# A nanobody against a tetracyclin repressor-like domain

The target is the tetracyclin repressor-like C-terminal domain-containing protein of Micromonospora sp. KC213.

Target sequence: MFVDVGEGGQPALSVLLRAAPTHGDATERLQGVFDRQFLPVFRAAYPDQPDIDQRAALVFSQTIGMAYCRYLLRLEPLASMDKNAVHQAIAGVIRHFLTEPIAGPASDSM

Starting nanobody, numbered sequentially along the chain: DVQLVESGGGLVQPGGSLRLSCAASESIADVPLMAWYRQGPGEQRELVAVIKDDGSTNYADSVKGRFTISRDNAKNMVYLLMSNLRPEDTAVYYCNRWLFSPWGQGTQVTVSS

Backbone model:
Amino acid sequence: MFVDVGEGGQPALSVLLRAAPTHGDATERLQGVFDRQFLPVFRAAYPDQPDIDQRAALVFSQTIGMAYCRYLLRLEPLASMDKNAVHQAIAGVIRHFLTEPIAGPASDSM
Amino acid sequence: DVQLVESGGGLVQPGGSLRLSCAASESIADVPLMAWYRQGPGEQRELVAVIKDDGSTNYADSVKGRFTISRDNAKNMVYLLMSNLRPEDTAVYYCNRWLFSPWGQGTQVTVSS
């Protein structure tokens, strides 16, 4: 669950997400969450992936995007979708970024 | 929705062993990563061990050779076998799947003296 009801951390994340576009301090704190909490588990789990930092960043972006749109902006139909269906769909995207090629081929220059 | 409940903590003497359990309310077979973390007094939460869906594992240097993470997909359980415990292993231990899953209450491990 990306947004939880546990100890204060989820309200702090939602505050940081709302403030990040307009306050560099909030951006620095979000960078800290990525660097200290998010990235280390991916590096530990995928020690042989030379691009794991980039993959983890892509995973982070999808997680944040879903949480922002569903819980902060409450965009429909996402806000009313079954939570398990949303998590399952996002898990598929996450698995793709961890296991499939993500760097564009040279033809991306077109 | 997926609830993760940690148990098995307690008071042990240095050199002792404990097995921590993490019970999941839904299947963990397709979950890419399961991990144990710990948070000691006045410290930040730190990664202890990770296990992938293919069964491969990695450990923090501070516990390598003493702790073993495992999973039982049939029972939806993740375990942390802790051996040769030291006072610095005293912490609340948490399990987690996906990186933004809610933290549970954790289970307290106290290694006396």
């Amino acid at each position: 669950m990306f947004v939880d009801v546990g100890e204060g951390g989820q309200p702090a994340l939602s505050v940081l997400l709302r403030a990040a576009p307009t306050h560099g301090d909030a951006t620095e704190r979000l960078q800290g969450v990525f660097d200290r909490q998010f990235l280390p588990v991916f590096r530990a789990a995928y020690p042989d992936q030379p691009d794991i930092d980039q993959r983890a960043a892509l995973v982070f972006s999808q997680t944040i995007g879903m949480a922002y749109c569903r819980y902060l902006l409450r965009l429909e139909p996402l806000a009313s979708m079954d939570k398990n269906a949303v998590h399952q769909a996002i898990a598929g995207v996450i698995r793709h970024f961890l296991t499939e090629p993500i760097a564009g081929p040279a033809s991306d220059s077109m | 929705d997926v609830q993760l409940v940690e148990s098995g903590g307690g008071l042990v003497q240095p050199g002792g062993s404990l097995r921590l359990s993490c019970a999941a309310s839904e299947s963990i077979a397709d979950v890419p990563l399961m991990a144990w973390y710990r948070q000691g007094p006045g410290e930040q939460r730190e990664l202890v061990a990770v296990i992938k869906d293919d069964g491969s594992t990695n450990y923090a240097d501070s516990v390598k050779g003493r702790f073993t993470i495992s999973r039982d997909n049939a029972k939806n359980m993740v375990y942390l076998l802790m051996s040769n415990l030291r006072p610095e292993d005293t912490a609340v231990y948490y399990c987690n799947r996906w990186l933004f899953s809610p933290w549970g209450q954790g289970t307290q491990v106290t290694v006396s003296s």

Every structure and every effect on binding described here comes from computation, not measurement.

## CDR1 and CDR3

The first variant is P32->V/L33->K/P102->V. In the starting nanobody, which serves as the reference, P32 in CDR1 has no lasting contact, L33 rests on target F42 and A45, and P102 in CDR3 grazes target D4. The variant ranks lower and is discarded. It cannot be placed reliably on the target, so the cause is uncertain, though a lysine would be costly to bury against such nonpolar residues.

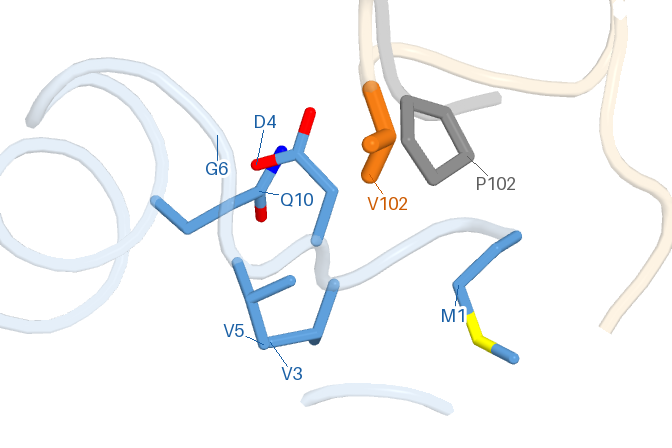
P102->V, laid onto the reference pose near target V3, D4 and Q10, with the old side chain gray, the new one orange and the target blue. The close-ups each come from a single predicted structure, whose polar contacts are dashed; the text goes by what most predictions agree on, which may be fewer bonds.

P32->I/F100->V alters the same proline and a CDR3 ring lying among target F2, V33, F38, F60 and T63. The pair is predicted to strengthen binding and becomes the reference. I32 reaches target I94, R95 and L98, and binder N58 gains a hydrogen bond to the backbone of target A44. Since V100 only brushes target F2, the new CDR1 packing is the likelier source of the gain.

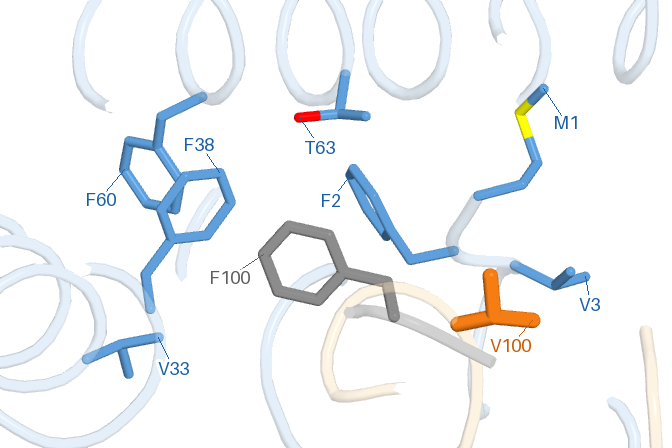
F100->V among target F2, V33, F38 and F60.

In I32->V/L99->T/P102->H, the isoleucine on target I94, R95 and L98 changes along with L99, which touches target M1, F38 and T63, and P102, now against target G9 and Q10. The ranking hardly moves, and the reference stays. V32 keeps only target I94, T99 meets target F2, and H102 has no regular partner. The lost contacts appear dispensable or offset.

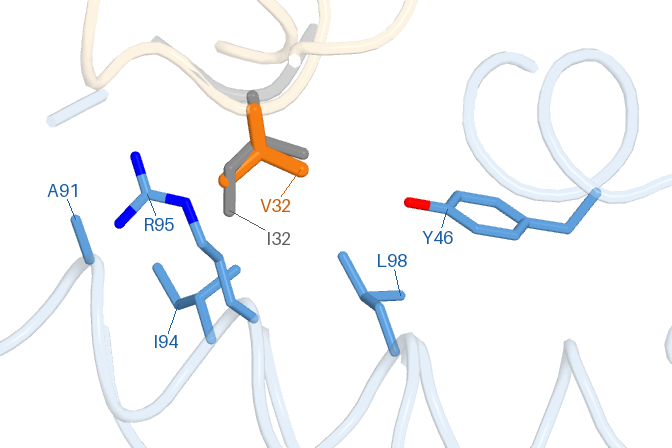
I32->V beside target I94, R95 and L98.

## Around target A45 and along CDR3

L33->F/N58->R enlarges the leucine covering target V41, F42 and A45 and replaces the CDR2 asparagine bonded to the backbone of target A44. This variant is expected to be a weaker binder and is dropped. F33 reaches nothing new, while R58 lies against target A44 and P47 without the hydrogen bond, and binder V50 loses A44. Both side chains may be too bulky for this surface.

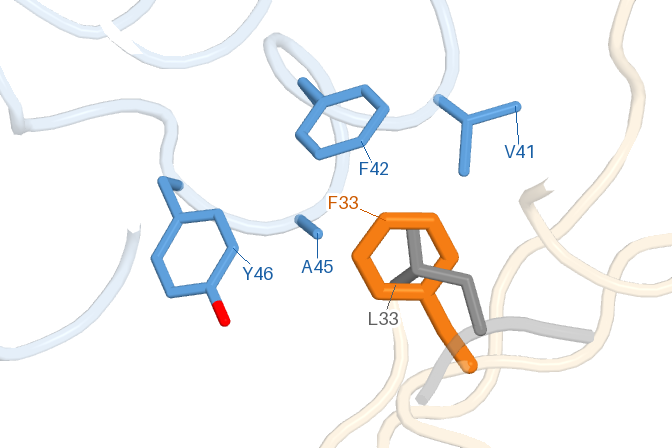
L33->F against target V41, F42 and A45.

L99->M/P102->L revisits the leucine on target M1, F38 and T63 and the proline on target G9 and Q10. Predicted affinity is about the same, so neither mutation is kept. M99 retains target F38 and T63, and L102 retains target Q10, suggesting that one nonpolar side chain can stand in for another here.

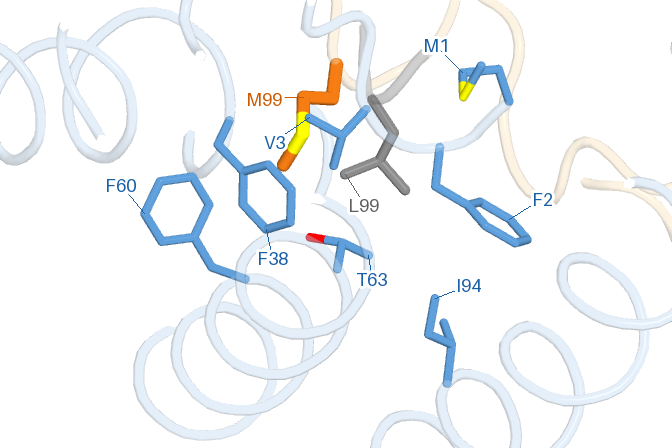
L99->M near target M1, F38 and T63.

Next comes D30->N/K52->R/S56->K. D30 in CDR1 skims target Q88, A91 and R95. In CDR2, K52 hydrogen-bonds to the backbone of target A45 and lies along A45 and Y46, while S56 has no stable contact. The variant ranks higher and takes over as the reference. N30 settles against target Q88, R52 preserves the lysine's contacts, and K56 stays free. Arginine may be a better donor to the backbone carbonyl, or the more positive net charge may help; the contacts do not decide.

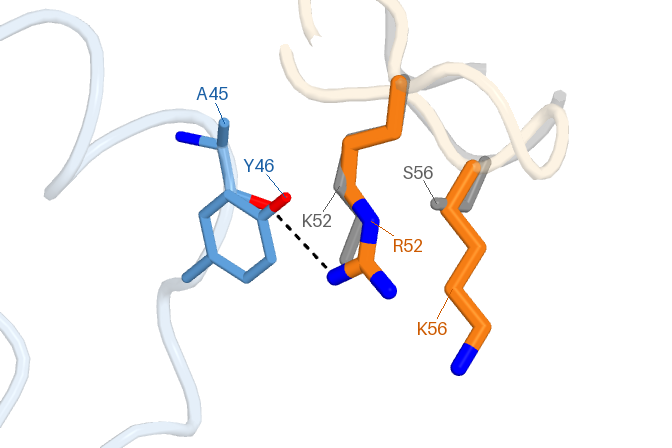
K52->R and S56->K, with target A45 and Y46.

N30->D/L33->Y restores the aspartate beside target Q88 and replaces the leucine now on target F42, A45 and Y46. The mutations are expected to reduce affinity and are not retained. In a shifted pose, the D30 backbone bonds to target R95 and Y33 covers target V41 and F42, but binder W98 leaves target F38, F42 and V59. As with phenylalanine, a ring at position 33 may crowd the interface.

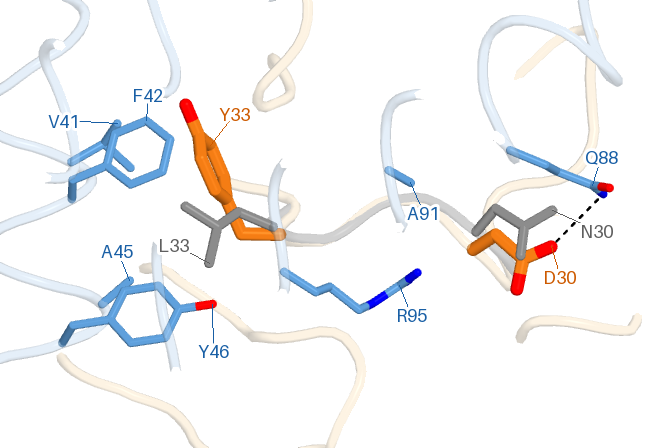
L33->Y and N30->D, with target V41, F42, Q88 and R95.

L33->M/R52->Y changes that leucine on target F42, A45 and Y46 together with the arginine bonded to target A45. It ranks far lower, leaving the reference in place. No dependable pose emerges. One possibility is that a rigid tyrosine cannot reach the carbonyl that lysine and arginine both find.

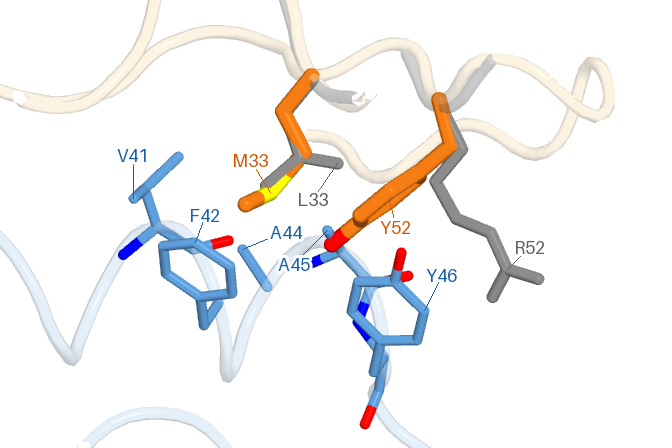
L33->M and R52->Y, laid onto the reference pose by target F42, A45 and Y46.

## Target R95 and the CDR2 and CDR3 contacts

I32->Y/S101->R replaces the isoleucine against target I94 and R95 and a CDR3 serine that lightly touches target D4. The combination is predicted to weaken binding and is set aside. Y32 bonds to the backbone of target A91 and contacts A91, I94 and L98, while R101 just reaches target Q10. However, binder D53 loses its salt bridge to target R95, which may cost more than the ring gains.

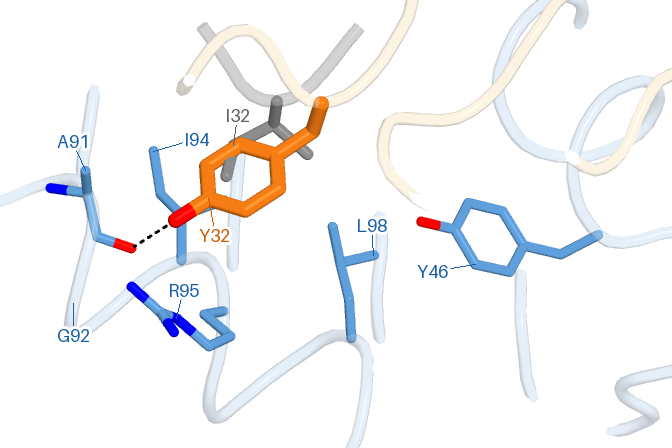
I32->Y among target A91, I94, R95 and L98.

R52->G/V100->K/S101->D removes the side chain bonded to target A45 and puts charges at two loosely engaged positions: V100, near target M1, F2, V3 and T63, and S101, near target D4. A much weaker binder is expected, and the reference stands. G52 loses contact and the pose moves, with the K100 backbone bonding to target Q37 and D101 to the backbone of target L13. These new bonds apparently cannot replace the arginine's hold.

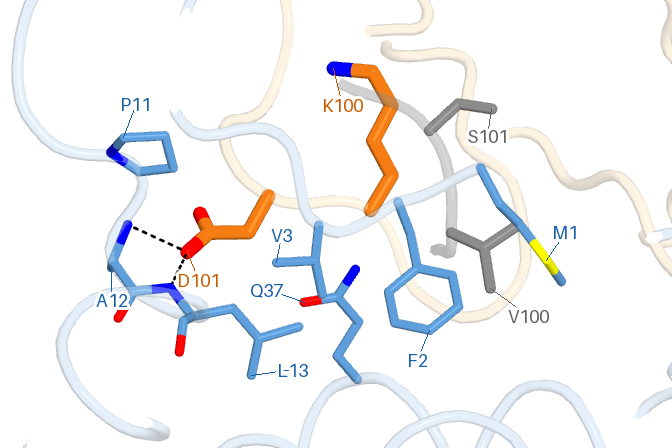
V100->K and S101->D near target A12, L13 and Q37.

In V50->Q/P102->Y, the outgoing CDR2 valine sits on target A44 and A45, and the proline on target D4. The variant ranks lower and is not kept. Q50 bonds to the backbone of target V41 and A45, yet binder L33, L47 and R52 each lose packing nearby, and Y102 finds no partner. Helical backbone groups are largely hydrogen-bonded already, so extra bonds may not repay the disturbed fit.

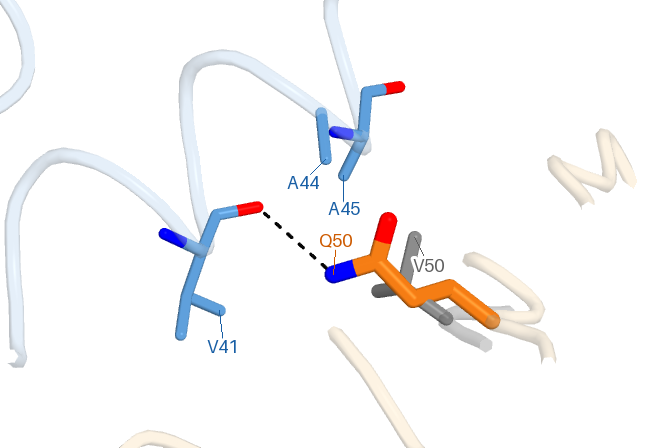
V50->Q over target V41, A44 and A45.

E26->Y/L99->K/V100->F changes a CDR1 glutamate salt-bridged to target K83, the leucine now against target Q37, and the valine skirting the target's N-terminus. Expected affinity is essentially unchanged, as is the reference. The pose shifts, leaving Y26 free, K99 grazing target F38 and T63, and F100 on target V33 and Q37. Either the salt bridge is worth little or the new packing balances its loss.

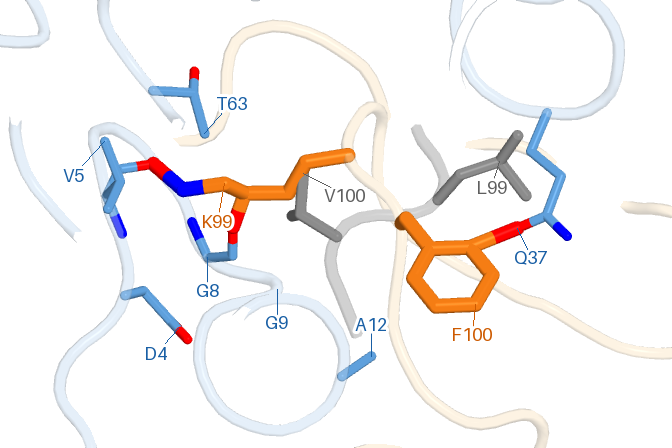
V100->F and L99->K near target D4, Q37 and T63, with the old binder laid onto the new pose.

R52->L/V100->F makes the same change to the loosely held valine, this time also replacing the arginine on target A45 and Y46. It is predicted to weaken binding greatly and is discarded. L52 still touches both residues but cannot form the side-chain hydrogen bond. The pose moves, with F100 against target L13, V33, F38 and F60. Because F100 is tolerated in the preceding variant, suspicion falls on the loss of arginine's bond or charge.

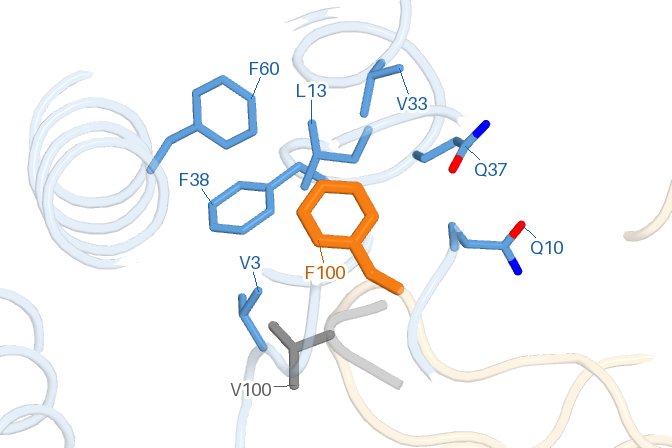
V100->F among target L13, V33, F38 and F60.

## Along the target helix from Q37 to A45

W98->D/L99->A shrinks two CDR3 side chains: the tryptophan lodged against target F38, F42, V59 and I94, and the leucine on target Q37. The pair is expected to enhance affinity and defines the new reference. D98 keeps only target F38, but A99 adds a backbone hydrogen bond to target Q37, and binder V100 gains contact with F38. Smaller residues may let the loop approach the helix, although the contacts do not explain why losing the tryptophan costs so little.

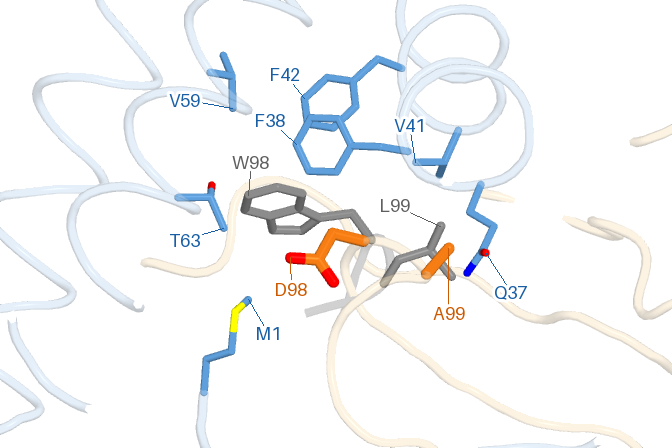
W98->D and L99->A by target Q37, F38, F42 and V59.

E26->I/A29->E/R52->E affects the salt bridge to target K83, a CDR1 alanine glancing off target R95, and the arginine bonded to target A45. This variant ranks far lower and goes no further. I26 meets target H87, E29 is unengaged, and E52 keeps only target Y46, while binder A99 loses its bond to target Q37. A carboxylate cannot donate to a carbonyl and would tend to repel it, a plausible cause of the drop.

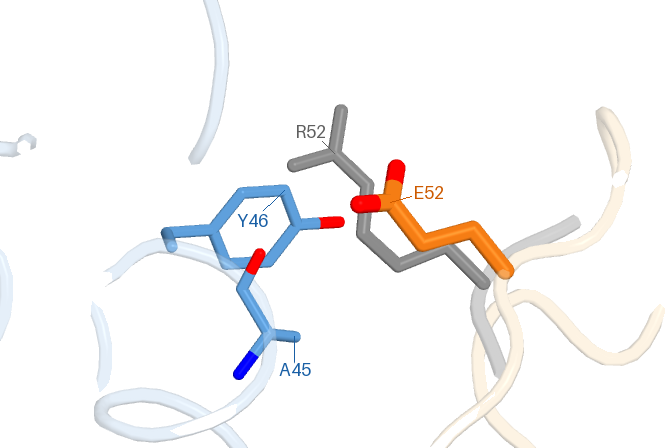
R52->E beside target A45 and Y46.

N58->T/V100->L exchanges the asparagine bonded to target A44 and the valine now seated on target V33, Q37 and F38. It ranks about level with the reference, which is retained. T58 preserves the bond to A44, and in a shifted pose L100 touches target F38 and pairs backbone to backbone with target D4. Both replacements seem able to do comparable work.

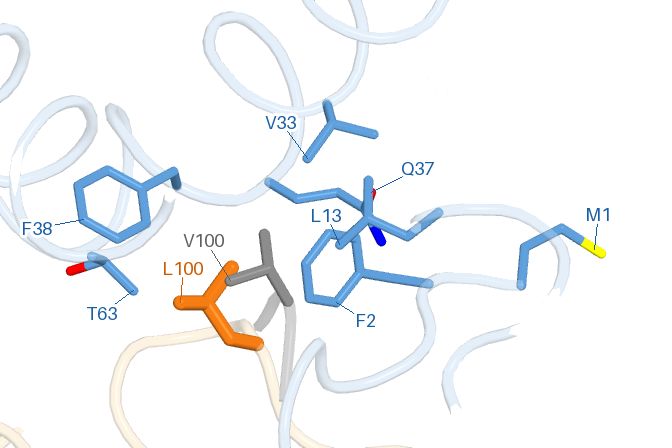
V100->L near target V33, Q37 and F38.

With N30->L/R52->Y/A99->G, the residues replaced are the asparagine on target Q88 and A91, the arginine bonded to target A45, and the alanine bonded to target Q37. Affinity is expected to be sharply reduced, so the reference holds. There is no trustworthy pose to inspect, but every variant that gives up R52 has fallen steeply, which again points to that position.

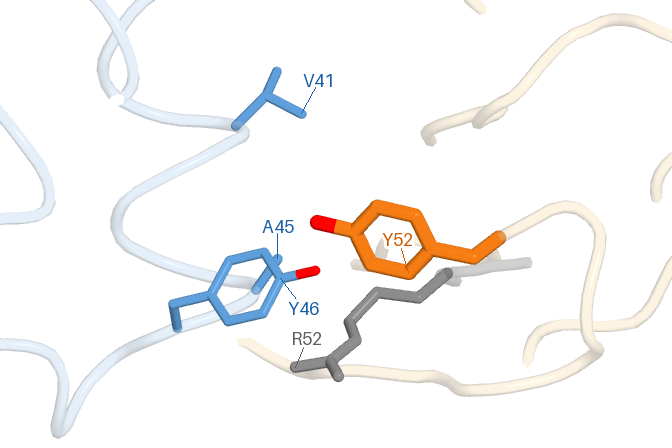
R52->Y with target V41, A45 and Y46.

## CDR3 and the target's N-terminus

V31->T/R97->F/A99->G changes a residue without lasting contacts in each of CDR1 and CDR3, plus the alanine whose backbone bonds to target Q37. The result is expected to be a stronger binder and becomes the reference. T31 remains free, and G99 keeps the bond, which needs no side chain. F97 and binder V2 close around target F2, while binder S101 bonds to its backbone. Burial of that aromatic ring probably helps, though no variant tests F97 alone.

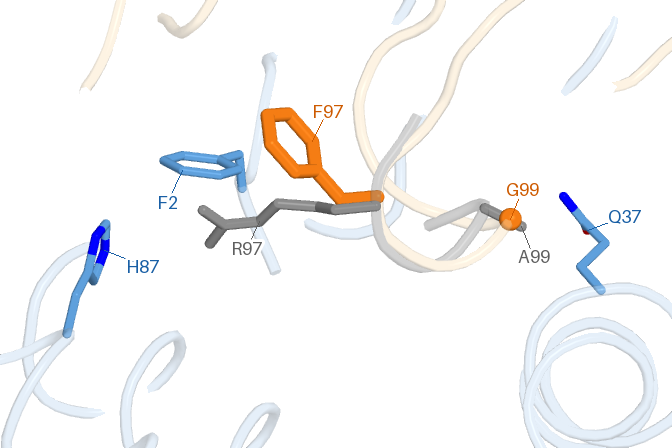
A99->G and R97->F, with target F2, Q37 and H87.

A35->Y/G99->T/P102->M replaces a CDR1 alanine in faint contact with target V41, the glycine bonded to target Q37, and the proline on target F2 and D4. The mutations are predicted to weaken binding and are not adopted. Y35 bonds to target Q37, but the pose shifts, T99 loses the backbone bond, and M102 moves to target Q10. Binder V2 and F97 both release target F2, so the added bulk may pry CDR3 from its seat.

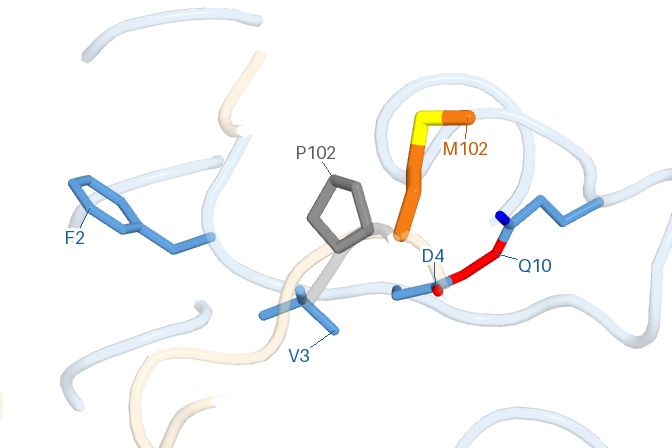
P102->M near target F2, D4 and Q10.

## The interface as a whole

The best design combines D30->N/V31->T/P32->I/K52->R/S56->K/R97->F/W98->D/L99->G/F100->V. It ranks far higher than the starting nanobody, and its interface is predicted with confidence.

Final sequence: DVQLVESGGGLVQPGGSLRLSCAASESIANTILMAWYRQGPGEQRELVAVIRDDGKTNYADSVKGRFTISRDNAKNMVYLLMSNLRPEDTAVYYCNFDGVSPWGQGTQVTVSS

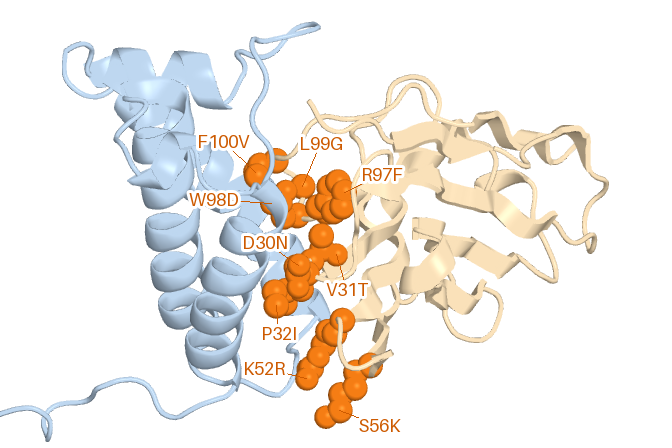
The final complex, with the target pale blue, the binder pale orange and the side chains that differ from the start as orange spheres.

The predictions most consistently favor a long, positively charged hydrogen-bond donor at binder position 52, directed at the backbone of target A45. Around it, they favor aliphatic L33, L47 and V50 over target V41, F42, A44 and A45, with asparagine or threonine at 58 bonding to the A44 backbone. Target I94 and R95 are well served by isoleucine at binder position 32 and the salt bridge from D53.

In CDR3, the favored arrangement has smaller residues at 98 and 99, a backbone bond to target Q37, valine or leucine at 100 against target F38, and F97 and P102 around target F2.

Because the mutations come in groups, these preferences remain inferences. They argue against neutral or acidic residues at binder position 52, rings or charge at 33, tyrosine at 32 or 35, and glutamine at 50. Several lower-ranking variants gain hydrogen bonds while losing established contacts, so a new bond is best judged by what it displaces.